# Reading the interface of a minibinder and YceD

We start with a 75-residue, three-helix minibinder modelled against YceD, the large ribosomal RNA subunit accumulation protein.

Target: MQKVKLPLTLDPVRTAQKRLDYQGIYTPDQVERVAESVVSVDSDVECSMSFAIDNQRLAVLNGDAKVTVTLECQRCGKPFTHQVYTTYCFSPVRSDEQAEALPEAYEPIEVNEFGEIDLLAMVEDEIILALPVVPVHDSEHCEVSEADMVFGELPEEAQKPNPFAVLASLKRK

Starting design: SRKTLRQIVYDSVLEMIDPAYRRPIGREKAIEKVKRIMTNMLAEIYGEEFREEIRELIEELAEMAQAEVRRRRAQ

Folding the sequences together gives this model.
């Protein structure tokens, strides 16, 4: 199946008026900001995007993105693979007033002086936001060692001290 | 040597907030989105009953991250 590269920028209003759909990719070497946030980008970034004018006469971009990355476990330092999938819904804006006026379901995306949006930058932002904040791999599960297996398997949550439980208890009378 | 949970979360917040300062329009909404997403992710990991404590931490770290981004951009 042919992989089609997505455009880097486009005019979202014109695209929405034409009700165009895109399905394609960005390559690992295109997503430089994602690459800086992970150990490695292990697949093409696959995106589906649809552009339309909604019933409020707003241009709307609905889409998704998926990519496989390698992350570093924050407990043991060991690399592990993680599949990112995220969805987004944007509407183009030219001012903070327009951004504030958008329906809650729509995220603002600014247009540049040529009336275009930076589509690659948007996709990278959404992938970075979808990365786990505390990446840990299944090795926490494997920290239920042979010694622990004498008692059976414990849930990973039961094996970790919860740093927020101490703060909550200090707030109680 | 080893990073604390606070440092791990701060580094992540800083990384996610920095791009919002590249946006002349919609910056405030972008930052609120980062805070919401971070709060939701941590609440999923550590428990919904701690959401308020998590939100307070994220507010503090986001404020620190914004100050740091502003400082870097002023140089």

The binder's first two helices lie against a hydrophobic stretch of the target, I128 to V133. Its second helix also meets the target's acidic E107 and E126, while its third lies near target F164.

Every structure and binding effect here comes from computation, and none has been measured. Each mutant is built on the baseline, the best design so far, and only improvements are carried forward. Residues belong to the binder unless identified as the target's.

## 1. M41V

M41, in helix 2, rests against target A130, P132 and V133. Does M41V improve predicted binding?

No, it is a large regression. Valine keeps only target V133, and neighboring L42 loses its own contact there. The short, branched side chain probably cannot span the surface that methionine covers.

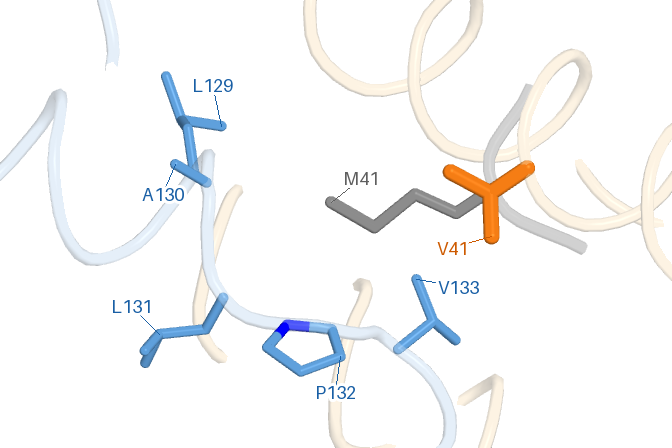
M41V, with the old side chain gray, the new one orange and target residues L129 to V133 blue. Throughout, dashed lines are the polar contacts of just the one model drawn; the discussion ignores those that don't recur across predictions.

## 2. Y46T

Y46, also in helix 2, lies against target N162, P163 and F164, with a backbone hydrogen bond to the asparagine. Is the Y46T mutant going to bind worse?

No, it is predicted to bind about equally, so the baseline stands. Threonine touches target V166 instead, while L5 and F50 lose some contacts. The aromatic ring appears dispensable.

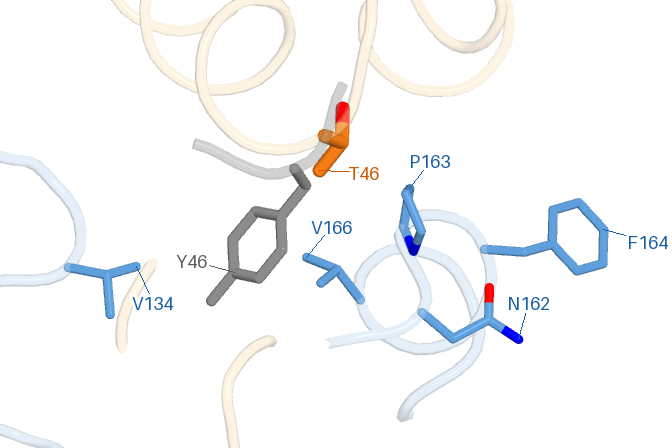
Y46T beside target N162, P163, F164 and V166.

## 3. L5H

L5, early in helix 1, touches target P163 and F164. Would L5H leave the design binding any differently?

Yes, more weakly in the prediction. Histidine meets target M149 instead, and both Y46 and F50 let go of target N162. A polar ring probably suits these greasy surroundings poorly.

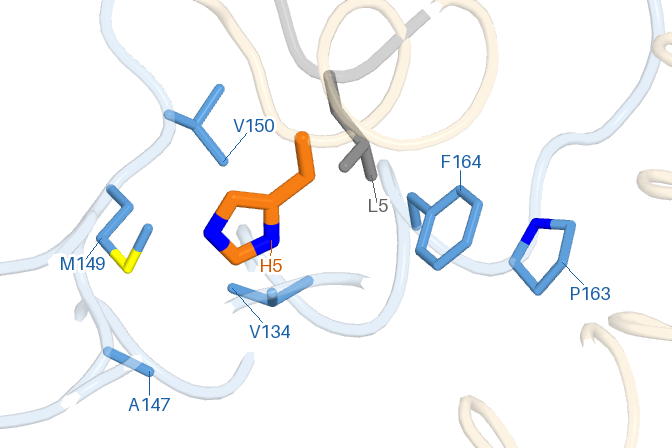
L5H with target M149, V150, P163 and F164.

## 4. K33R

K33, in helix 2, lies along target E107 and L129 and forms a salt bridge with target E126. Is the K33R mutant a tighter or a looser binder than the baseline?

Tighter, as computed, and it becomes the baseline. Arginine gives up target L129 but bridges to both glutamates. Its broad guanidinium group can serve neighboring carboxylates at once, which likely explains the gain.

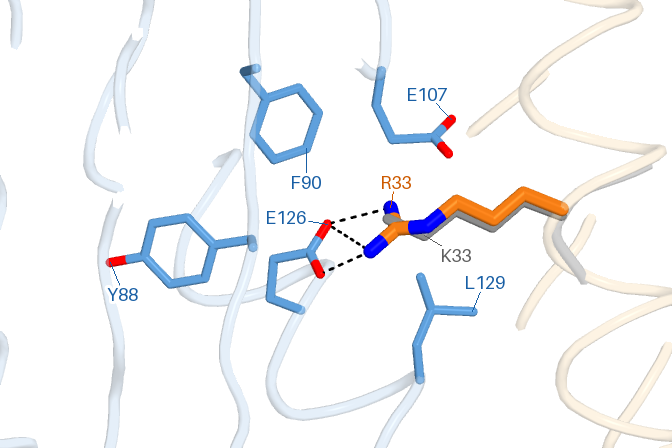
K33R among target E107, E126 and L129.

## 5. R22E

R22, in helix 1, sits near another positive charge, the target's R33. With R22E, is predicted binding increased, decreased or unchanged?

Greatly decreased. The mutant cannot be placed reliably on the target, so no contacts explain the result. One possibility is that nearby acidic target residues repel the glutamate, outweighing any attraction to the target's arginine.

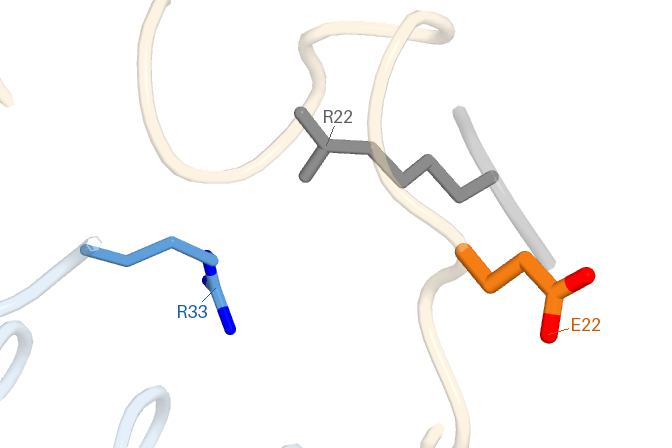
R22E laid onto the earlier design's pose, beside target R33.

## 6. E15R

E15, in helix 1, hydrogen-bonds to target S37. Does E15R improve complementarity at the interface?

Yes, predicted binding improves greatly, and the replacement joins K33R in the baseline. Arginine lies against target S37, I128 and L131. Elsewhere, binder R33 gains target L129, and L57 gains target F151. No salt bridge appears, so the benefit may come from arginine's long stem covering hydrophobic surface.

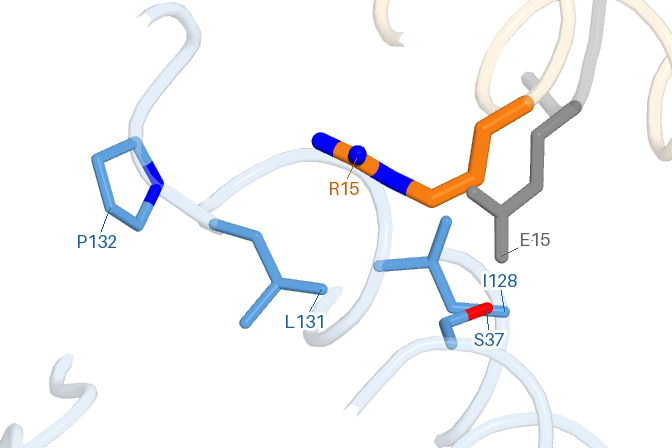
E15R with target S37, I128, L131 and P132.

## 7. S12A and R15I

In helix 1, S12 touches target V133 and hydrogen-bonds to its backbone, while R15 covers target S37, I128 and L131. Do S12A and R15I together represent an improvement?

No, a predicted regression. Alanine keeps the contact but cannot make the hydrogen bond, and isoleucine only grazes target S37 and I128. Either the missing hydroxyl or the shorter reach could be responsible.

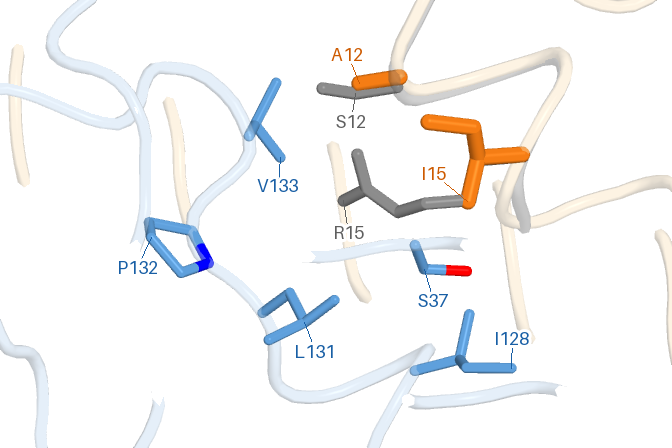
R15I and S12A beside target S37, I128, L131 and V133.

## 8. F50L

F50, in the loop after helix 2, contacts target N162, F164, A165 and A168. Will the F50L mutant bind worse?

No, about equally in the model, and F50 stays. Leucine finds target L167, and L5 picks up target F164 as Y46 releases target N162. This region seems able to trade one packing arrangement for another.

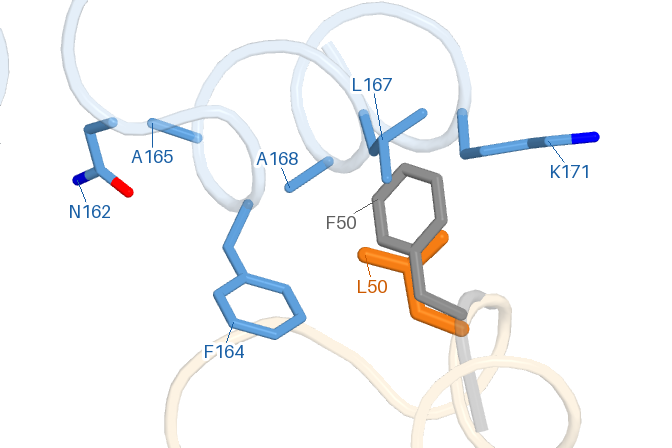
F50L near target N162, F164, L167 and A168.

## 9. K29L

K29, in helix 2, touches target P108 and hydrogen-bonds to the backbone of target A99. Would the K29L mutant bind any differently from the baseline?

No, predicted binding is essentially the same, so lysine remains. Leucine settles against target A99 and E100, while binder R33 loses target L129. The new packing may offset the missing hydrogen bond.

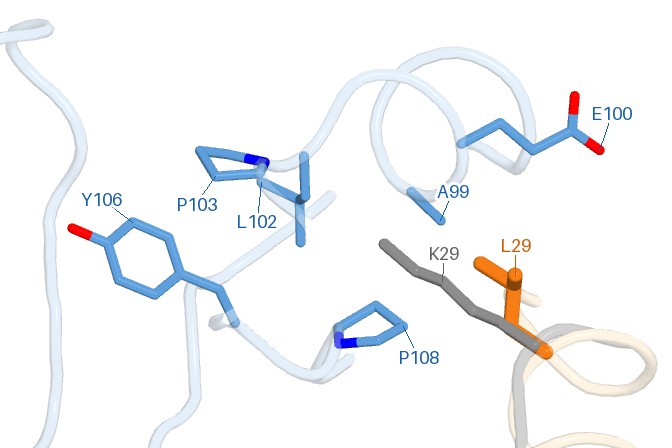
K29L with target A99, E100 and P108.

## 10. R33H

Binder R33 forms salt bridges with target E107 and E126 and leans on target L129. Is the R33H mutant a tighter or a looser binder?

Looser, by prediction. Histidine touches only target E107, and the salt bridges disappear. Shorter than lysine or arginine and mostly uncharged at neutral pH, it probably lacks the reach and charge this acidic patch favors.

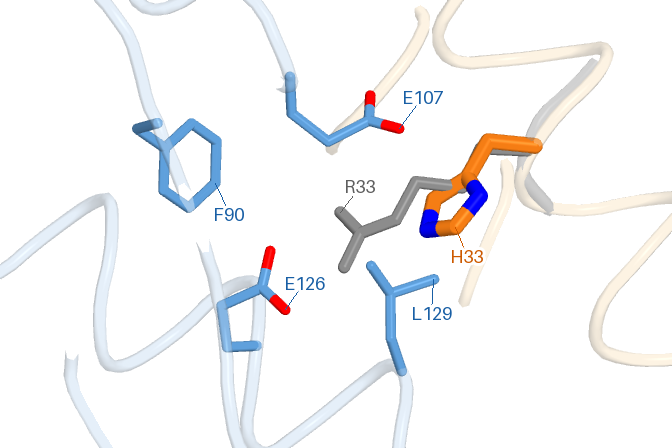
R33H among target F90, E107, E126 and L129.

## 11. T4S and F50Y

T4, just before helix 1, touches target G152, while F50 lies against target N162, F164, A165 and A168. Do T4S and F50Y increase binding, decrease it or leave it unchanged?

Computed binding is about unchanged, and neither is kept. Serine makes no lasting contact, and L5 and L57 lose target F151. Tyrosine hydrogen-bonds to target N162 and touches target P163 and F164, so gains and losses may cancel.

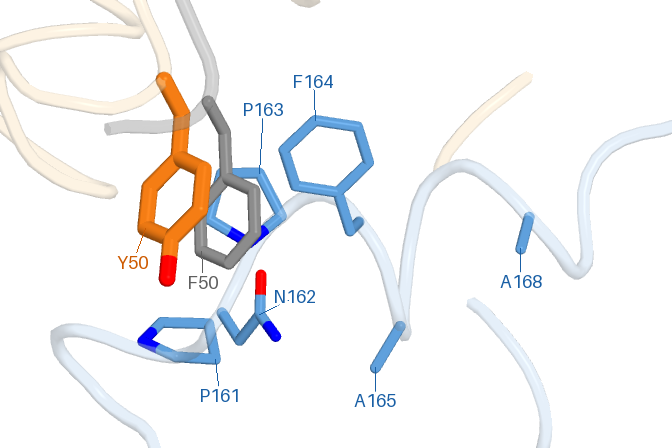
F50Y beside target N162, P163 and F164.

## 12. R6K and L42K

R6, in helix 1, rests on target F151, and L42, in helix 2, on target V133. Do R6K and L42K make the surfaces more complementary?

No, predicted binding worsens sharply, and the binder shifts position. K6 gains a backbone hydrogen bond with target F151 and a salt bridge with target E153, but K42 finds no stable partner, and R15 loses target I128 and L131. Placing a charge at the hydrophobic stretch is a plausible cause, though neither replacement is tested alone.

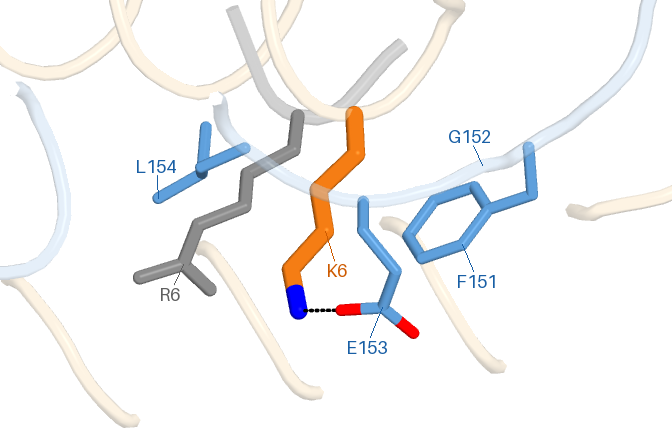
R6K with target F151, G152, E153 and L154.

## 13. R2D

R2, in the opening loop, hydrogen-bonds to the backbone of target R75. Is the R2D mutant an improvement?

No, predicted binding is neither better nor worse, and the baseline holds. Aspartate makes no persistent contact, suggesting that this peripheral hydrogen bond contributes little.

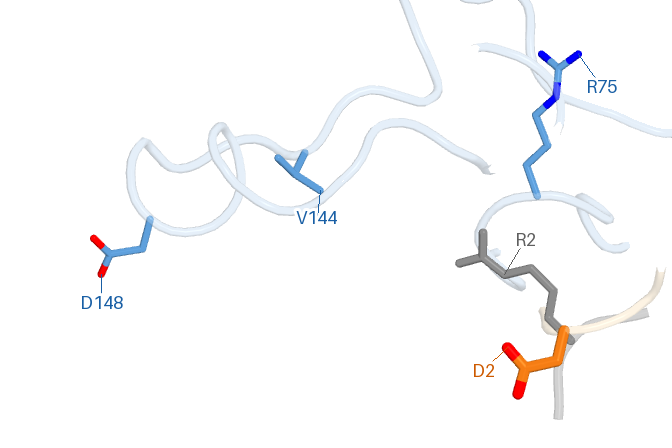
R2D near target R75, V144 and D148.

## 14. L5F and R22G

L5 now touches target V134, F151 and P163 and shares a backbone hydrogen bond with target V150. R22 lies against target R33 and forms a salt bridge with target D125. Is a mutant with L5F and R22G going to bind worse?

No, it is expected to bind about equally, and neither replacement is kept. Phenylalanine meets target P163 and F164, perhaps tolerated because it is more hydrophobic than histidine. Glycine holds no steady contact, hinting that R22E suffers more from adding an acid than from losing arginine.

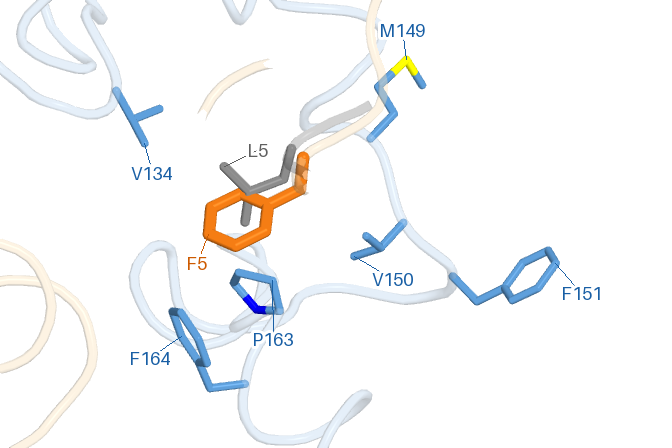
L5F among target V134, V150, F151, P163 and F164.

## 15. P19V and M38A

P19, in helix 1, only brushes target R33 and D125, while M38, in helix 2, touches target V133. Would P19V and M38A leave the design binding any differently?

Yes, more strongly in the prediction, and both enter the baseline. Valine nestles against target D125, I128 and L129, while alanine scarcely reaches target V133. M41 gains target P132, although some contacts elsewhere are lost. Valine's packing and the removal of a helical proline could help, as could the room alanine leaves, but the pair cannot be separated.

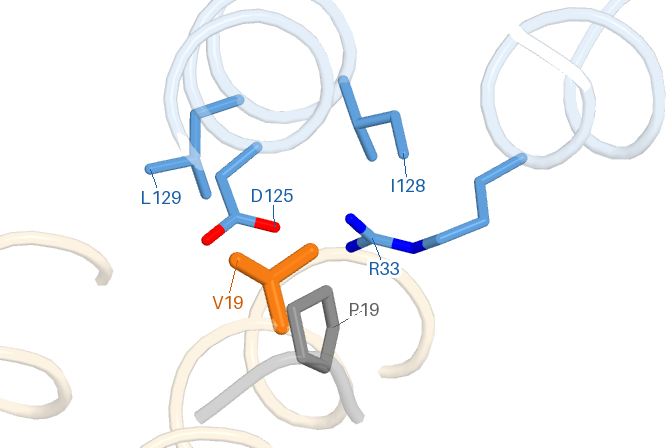
P19V with target R33, D125, I128 and L129.

## 16. V9L

V9, in helix 1, sits against target V133. Relative to the baseline, does the V9L mutant bind more tightly or more loosely?

Neither, as predicted affinity roughly matches, and valine stays. Leucine touches the same residue, while M41 loses target P132 and R2 loses target D148. The extra bulk apparently finds nothing new to cover.

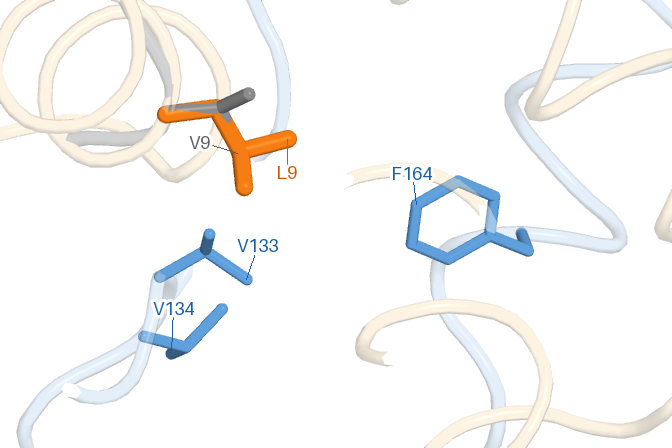
V9L beside target V133, V134 and F164.

## What YceD wants from a binder

The best design carries E15R, P19V, K33R and M38A. It is predicted to bind far better than the start, with a confidently modelled interface.

Final design: SRKTLRQIVYDSVLRMIDVAYRRPIGREKAIERVKRIATNMLAEIYGEEFREEIRELIEELAEMAQAEVRRRRAQ

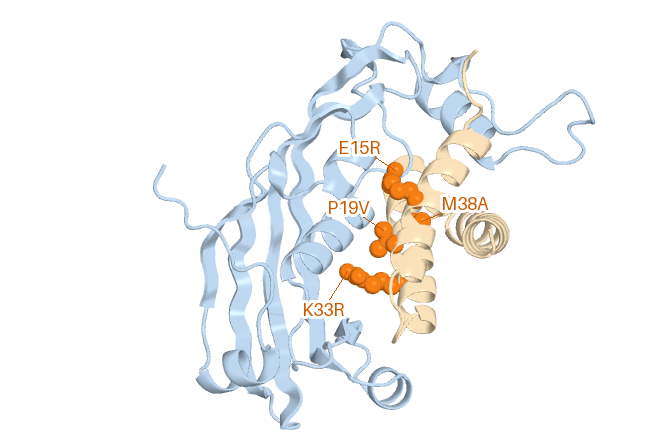
The final complex, with the target pale blue, the binder pale orange and side chains that differ from the start as orange spheres.

The predictions favor covering the target's I128 to V133 stretch with side chains that reach it well, especially arginine at binder position 15 and methionine at 41. Paired replacements give less certain support to serine at 12, leucine at 42, and valine at 19 together with alanine at 38. At the target's E107 and E126, they favor a long, positive side chain from position 33, with arginine the best of those tried. Position 5 appears to prefer a hydrophobic residue, while positions 2, 4, 9, 29, 46 and 50 tolerate the replacements tested.

The same predictions advise against valine at 41, histidine at 5 or 33, glutamate at 22 and, more tentatively, a charge at 42.